Nanobody mutations against an iron-sulfur cluster assembly accessory protein

A phenylalanine on a beta strand marked the site where the starting nanobody met its target, an iron-sulfur cluster assembly accessory protein from Armatimonadota. All structures were computed, and each mutation's effect was inferred from the predicted interface rather than measured.

Target sequence: MSSGVITDAPITLSERAVREIQSVLEKENRSSDALRIFVADRDCSGYKYGMGIDDTSHNGDTEFVQHGLRVVIDATSLEHMIGTTVEYVEDEHGGAFRFENPNAATEESSGGCGCGCRCGCGDEE

Starting nanobody: QVQLVETGGGLVQPGGSLKLSCAASGSSSSFFLAGWYRQAPGKQRELVATMNSLGYPSSEDSVKGRFTISRDNAKNTVYLQMNSLKPEDTAVYYCNALFDYRTRQWYWGQGTQVTVSS

Predicted starting complex, target first:
Amino acid sequence: MSSGVITDAPITLSERAVREIQSVLEKENRSSDALRIFVADRDCSGYKYGMGIDDTSHNGDTEFVQHGLRVVIDATSLEHMIGTTVEYVEDEHGGAFRFENPNAATEESSGGCGCGCRCGCGDEE
Amino acid sequence: QVQLVETGGGLVQPGGSLKLSCAASGSSSSFFLAGWYRQAPGKQRELVATMNSLGYPSSEDSVKGRFTISRDNAKNTVYLQMNSLKPEDTAVYYCNALFDYRTRQWYWGQGTQVTVSS
Repeated sequence: MSSGVITDAPITLSERAVREIQSVLEKENRSSDALRIFVADRDCSGYKYGMGIDDTSHNGDTEFVQHGLRVVIDATSLEHMIGTTVEYVEDEHGGAFRFENPNAATEESSGGCGCGCRCGCGDEE
Repeated sequence: QVQLVETGGGLVQPGGSLKLSCAASGSSSSFFLAGWYRQAPGKQRELVATMNSLGYPSSEDSVKGRFTISRDNAKNTVYLQMNSLKPEDTAVYYCNALFDYRTRQWYWGQGTQVTVSS
């Protein structure tokens, strides 16, 4: 796969977001590694996302390239993240990554007890 | 076995500051994602701030500009610097961390009480 080929990627990262991530990879001397994105958790307000550097792809992972950045995502996370856009937003307090996920609203109506480990139901953890 | 231990809580006046620490023991691996949560009496536990392995923090709007999450990977420790504290920040503060995203095995600390009162 050529790094310049943009295919029908399941997640869209803005050019600015990619540049910020590539800057981190360069500073860490890991420019050949991939960005790992995953759904870390879900609470009453929606999905919580994780991002990290990963040098391996595992069975079931989807790998794609955006703006020259290798991106990997596991099958479970991808199921919940198709169509998600990742942006980098700056203000006077600094920058942060923002996830816009069209699936988040749909998933709220199917929630179970709402007392999972993260909703603060007081269950022993 | 991995354990997370929060320290740094206490009683502080409005407008004051505290720095919380969350130290991981029993693991030589760096965290992949760490977070600080809080739970006030009678309320749901809520996310306060996160730190990913890229080194990018995120904070909830209610604490943005006042709370800063940071990390020291050599000590496998995550910090929460809390400034300009308000009575509504009173809660038990918990850290959690994920060391391998594939297992979805979250580790939680026991919590540390923060009380902001005159």

Numbering is sequential along each chain, not by an antibody scheme. Initially, the binder's F32 in CDR1 and L98 and Y101 in CDR3 surrounded that phenylalanine, target F38. From CDR2, binder L54 lay along the target strand carrying M51, G52 and I53.

The first trial, F32L/L54F/R104F/W106H, was predicted to be strongly deleterious. Binder R104 had formed a salt bridge with target D74 and a hydrogen bond to the target V39 backbone, neither possible for a phenylalanine side chain, while binder W106 had held target A40. The variant could not be placed reliably, and with all three loops changed, no single mutation could be blamed.

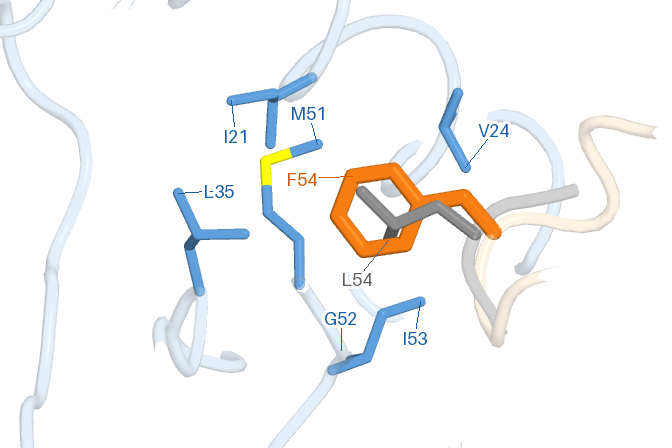
L54F near target I21, V24, L35 and M51, with the old side chain gray, the new one orange and target residues blue. These views use one predicted model apiece and draw its polar contacts as dashes; the text goes by what most predictions agree on, which may be fewer bonds.

R104Q alone was predicted to be neutral. The glutamine kept no steady hold on the target, and the pose shifted: binder Y101 traded its hydrogen bond to target R36 for one to D74, and binder S53 reached the target I53 backbone. These gains may have offset the lost salt bridge. The starting design was kept.

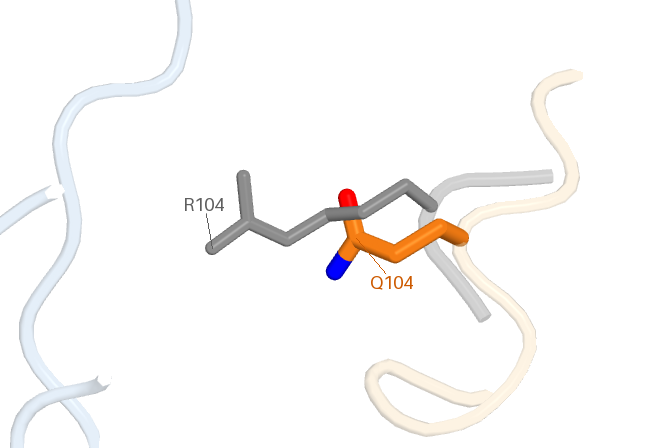
R104Q, with the old binder laid onto the new pose.

F32L on its own was predicted to be beneficial and became the best design so far. The leucine stayed against target F38 but gave up G52. Binder L33 and Y37 took over from L47 at target K48, and binder Y101 met target D74. A smaller hydrophobic side chain may have let its neighbours settle closer.

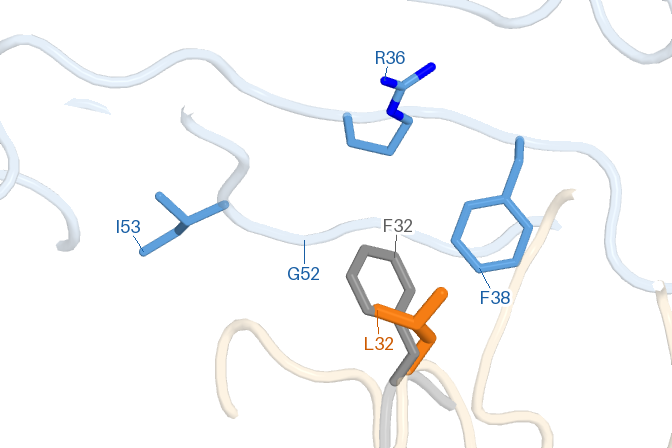
F32L beside target R36, F38 and G52.

Next door in CDR1, L33G was predicted to be strongly deleterious. The leucine had rested against target K48, and without it no dependable pose emerged. Glycine removes that packing and loosens the backbone, either of which could have unsettled the loop.

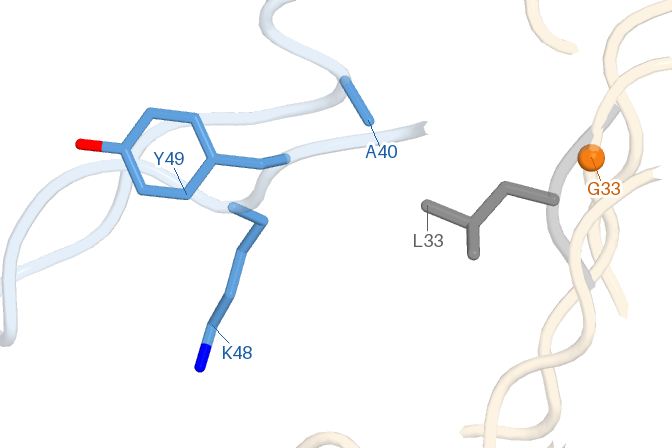
L33G beside target A40, K48 and Y49.

For L33Y/L54I/Y101W/R104N, the prediction was a large deleterious effect. The mutations replaced side chains that had touched target K48, the M51 strand, F38 and D74, spanning much of the interface. The new placement was too uncertain for contacts to explain the result.

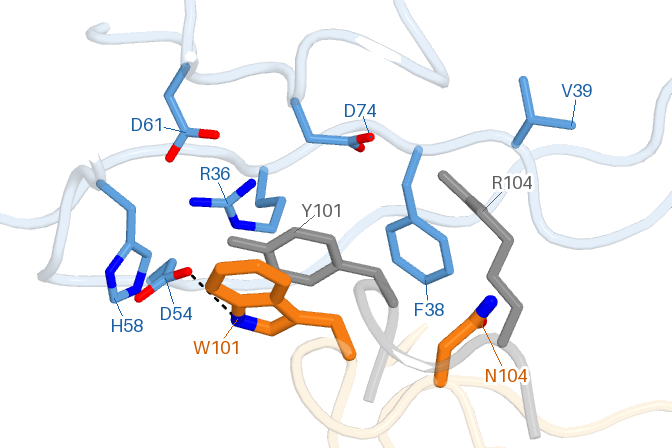
Y101W/R104N near target R36, F38, H58 and D74.

S53R/L98N/R104Q/W106F was predicted to be highly deleterious. In CDR2, S53 had hydrogen-bonded to the target M51 backbone; arginine instead paired with target E28, but came near the like charge of target R30. Binder N98 largely lost the leucine's contact with target F38, and binder Q104 kept target V39 but lost D74 and S77. Binder F106 still covered target A40, without the hydrogen bond. Repulsion and these losses plausibly outweighed the new salt bridge.

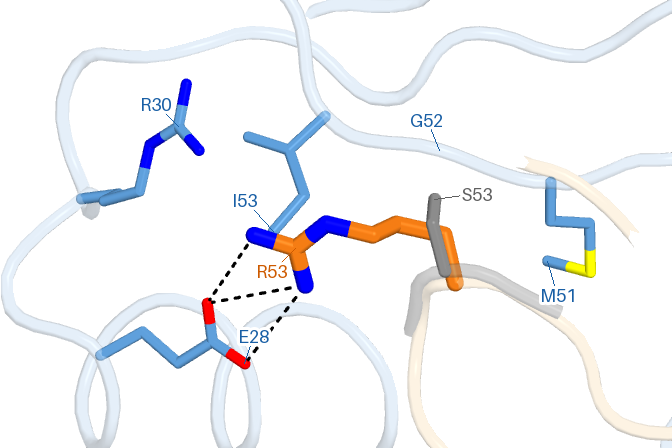
S53R near target E28, R30 and M51.

The single mutation S53G was predicted to be beneficial and was carried forward. The serine's hydrogen bond to target M51 gave way to one directly between the two backbones. Binder L54 now reached target L35 and binder Y101 bonded to target H58, although binder W106 eased off target A40. Removing the side chain probably let CDR2 lie closer to the strand.

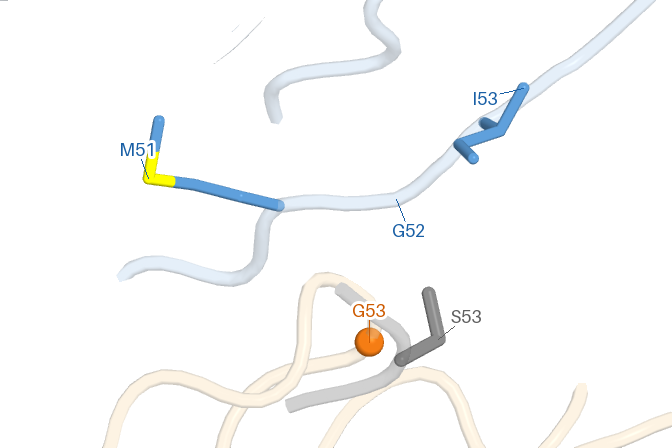
S53G beside target M51, G52 and I53.

In CDR1, L32G was predicted to be deleterious. Glycine only grazed target F38 and M51, and binder Y101 lost its hydrogen bond to target H58. Although leucine had improved on phenylalanine, this position apparently still needed enough hydrophobic bulk to cover the target's ring.

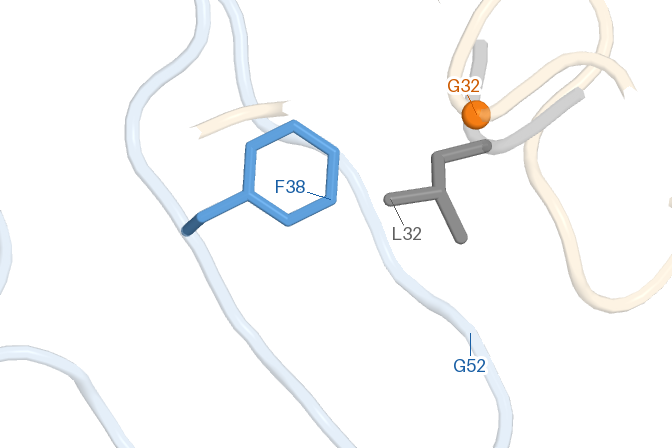
L32G beside target F38 and G52.

A strongly deleterious outcome was predicted for N52K/L54P/Y101T/R102H.

Binder N52 and L54 had lain against target M51, and binder Y101 and R102 had both met target H58. No trustworthy pose was available to explain the change, though proline could distort CDR2 and threonine offers far less surface than tyrosine.

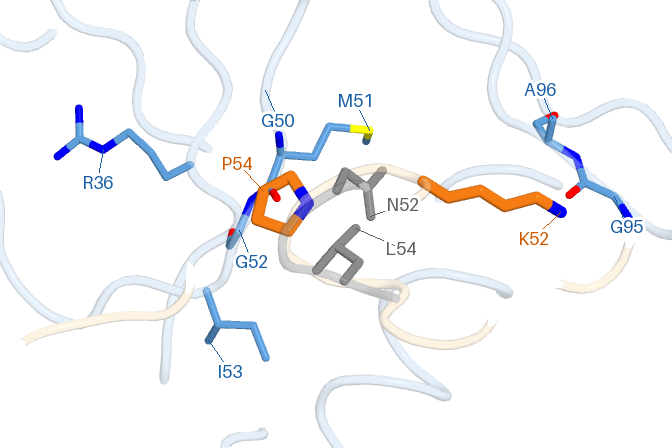
L54P/N52K laid onto the earlier design's pose, near target G50, M51 and G52.

P57L/S58D/Y101W/R104K was predicted to be beneficial and became the best design so far. In CDR2, P57 had only brushed target G95 and A96, whereas leucine reached the aromatic F97 and F99 of the target. Binder position 58 made no lasting contact before or after. In CDR3, W101 gave up the tyrosine's hydrogen bonds but spread across target R36, F38, H58 and D74. Binder K104 kept the bond to the target V39 backbone and leaned on A40, while losing D74 and S77.

Elsewhere, binder L32 gained a backbone hydrogen bond with target M51, and binder L33 and L54 reached target Y49 and I21, respectively, while binder Y56 left target E20 and V24. Broader packing seemed to compensate for the lost polar contacts, but the gain could not be assigned to one mutation.

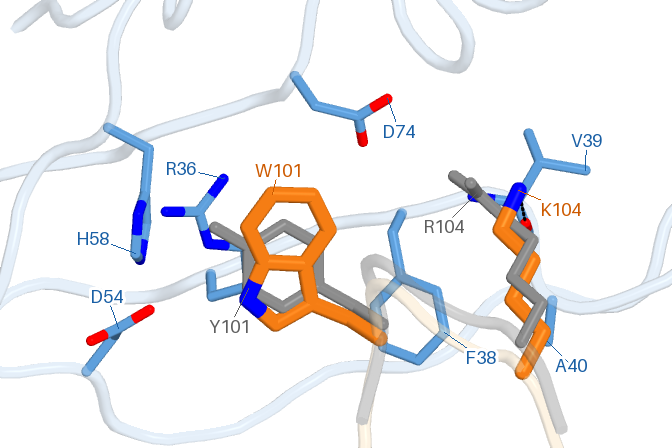
Y101W/R104K near target R36, F38, V39, A40 and H58.

In CDR3, W106E was predicted to be neutral and was not kept. The tryptophan had by now only skimmed target A40, D41 and K48. Glutamate formed a salt bridge with target K48 but sat close to the negative D41, so attraction and repulsion may have cancelled.

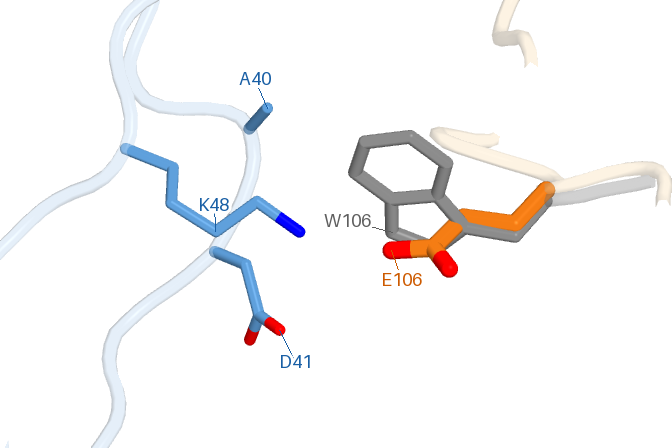
W106E beside target A40, D41 and K48.

N52W, in CDR2, was predicted to be severely deleterious. The asparagine had fitted against target G50 and M51. Tryptophan reached target L35, but binder L32 and G53 both lost their backbone hydrogen bonds to target M51. The large ring probably wedged the chains apart, costing more than its extra packing returned.

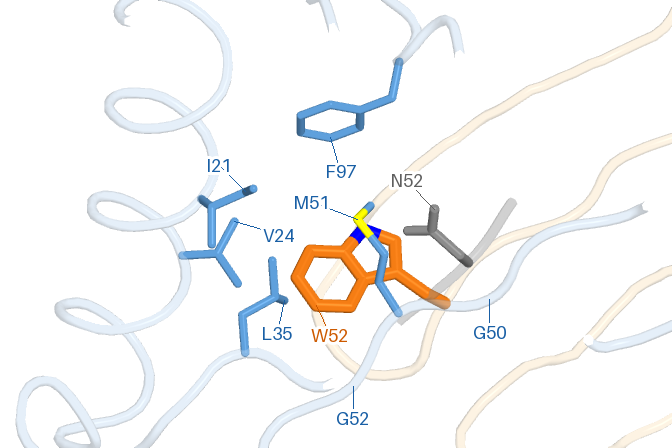
N52W near target L35, G50 and M51.

N52Q/G53Y/L54V/L57Y, all within CDR2, was predicted to be strongly deleterious. Binder Q52 gained hydrogen bonds to the target Y49 and M51 backbones, and binder Y53 preserved its backbone pairing. However, the shorter V54 lost target V24, L35 and F97, binder Y57 lost target F97, and binder L32 lost its bond to target M51. Thinner hydrophobic packing was a plausible cause, though the trial did not isolate it.

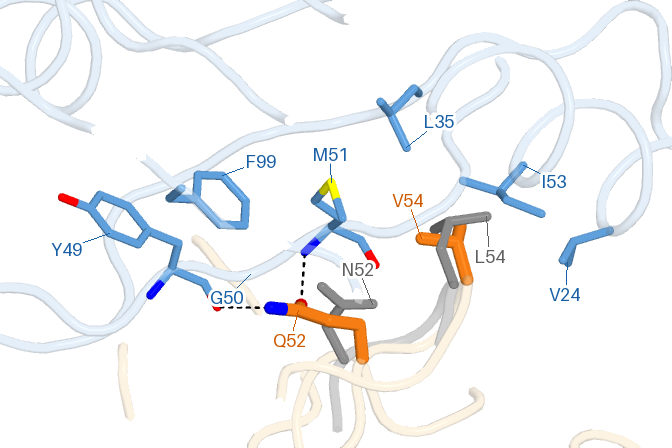
L54V/N52Q near target V24, L35, Y49 and M51.

With L32K/L54F/Y56Q/L57I, the predicted effect was highly deleterious. Binder K32 still touched target F38 but lacked the backbone bond to M51, and binder I57 fell away from target F97 and F99. Binder Q56 still hydrogen-bonded to target F97, while binder F54 added target L25 and I53 but lost F97. The new contacts apparently could not make up for the lost ones.

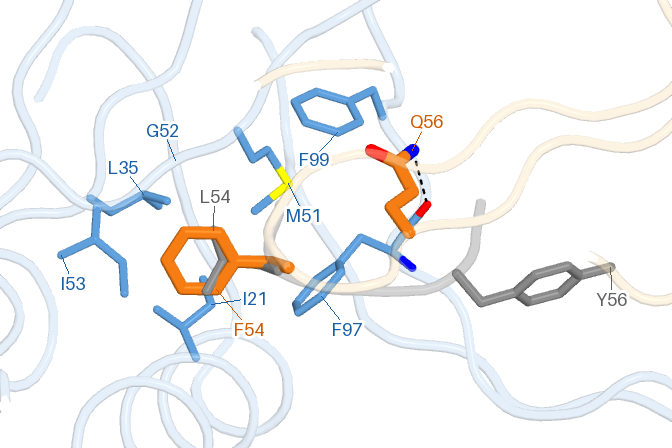
L54F/Y56Q near target I21, L35, M51 and F97.

The reversion G53S was predicted to be deleterious. Serine again bonded to the target M51 backbone, but the direct backbone pairing of binder positions 32 and 53 with that residue disappeared. This mirrored S53G and suggested that even a small side chain disturbed the close fit.

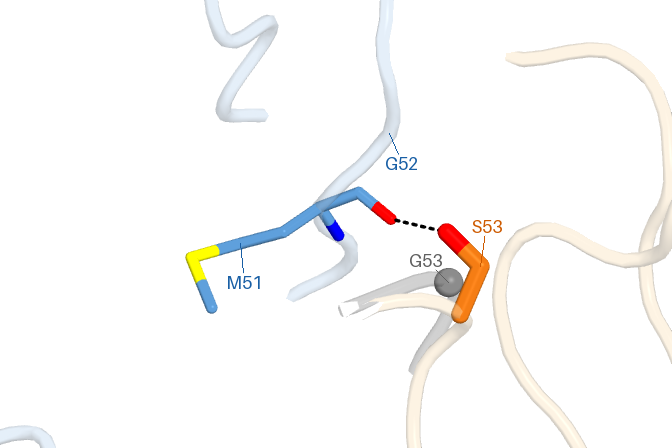
G53S beside target M51 and G52.

G55L, also in CDR2, was predicted to be strongly deleterious. Glycine had scarcely met target F97, and leucine added packing against target V24 and F97. Yet binder L32 and G53 lost their backbone bonds to target M51, and binder L54 left target I21. As with N52W, added bulk appeared to displace the loop.

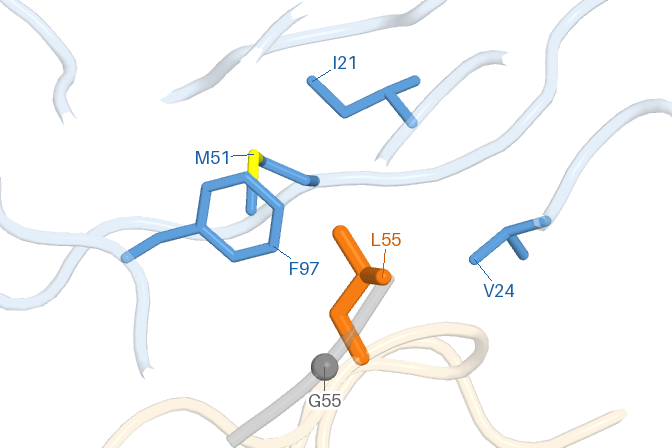
G55L near target I21, V24, M51 and F97.

The best design overall carried F32L/S53G/P57L/S58D/Y101W/R104K. It was predicted to be far better than the starting nanobody, and its interface was modelled with confidence.

Final sequence: QVQLVETGGGLVQPGGSLKLSCAASGSSSSFLLAGWYRQAPGKQRELVATMNGLGYLDSEDSVKGRFTISRDNAKNTVYLQMNSLKPEDTAVYYCNALFDWRTKQWYWGQGTQVTVSS

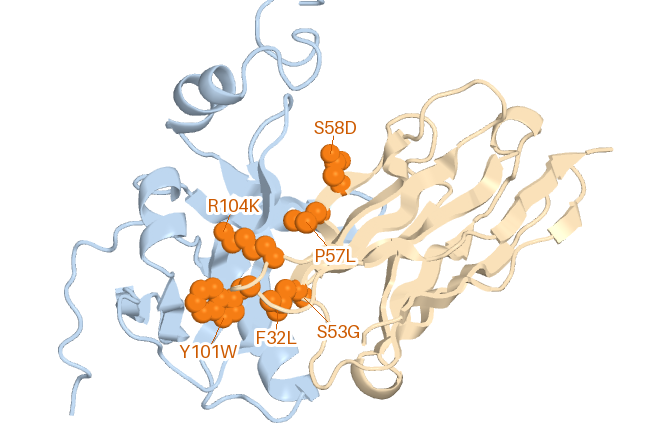
The final complex, with the target pale blue, the binder pale orange and side chains that differ from the start as orange spheres.

The predictions favored a binder that lay close along the target M51 strand, pairing with its backbone through binder positions 32 and 53. That fit went with a compact asparagine at 52 and glycines at 53 and 55. Leucines supplied the surrounding packing: binder 32 and 98 on target F38, binder 33 on target Y49, binder 54 among target I21, V24, L35 and M51, and binder 57 on target F97 and F99. Binder Y56 paired with the target F97 backbone. In CDR3, a broad aromatic at 101 and a long hydrogen-bond donor at 104 suited the surface around target F38 and V39, although W101, K104 and L57 were favored only as part of a group.

Peripheral salt bridges brought little predicted advantage, especially beside a like charge. The changes to avoid were stripping the hydrophobic side chain from binder 32 or 33, and adding bulk at binder 52, 53 or 55, where new side-chain contacts came at the expense of backbone pairing with target M51.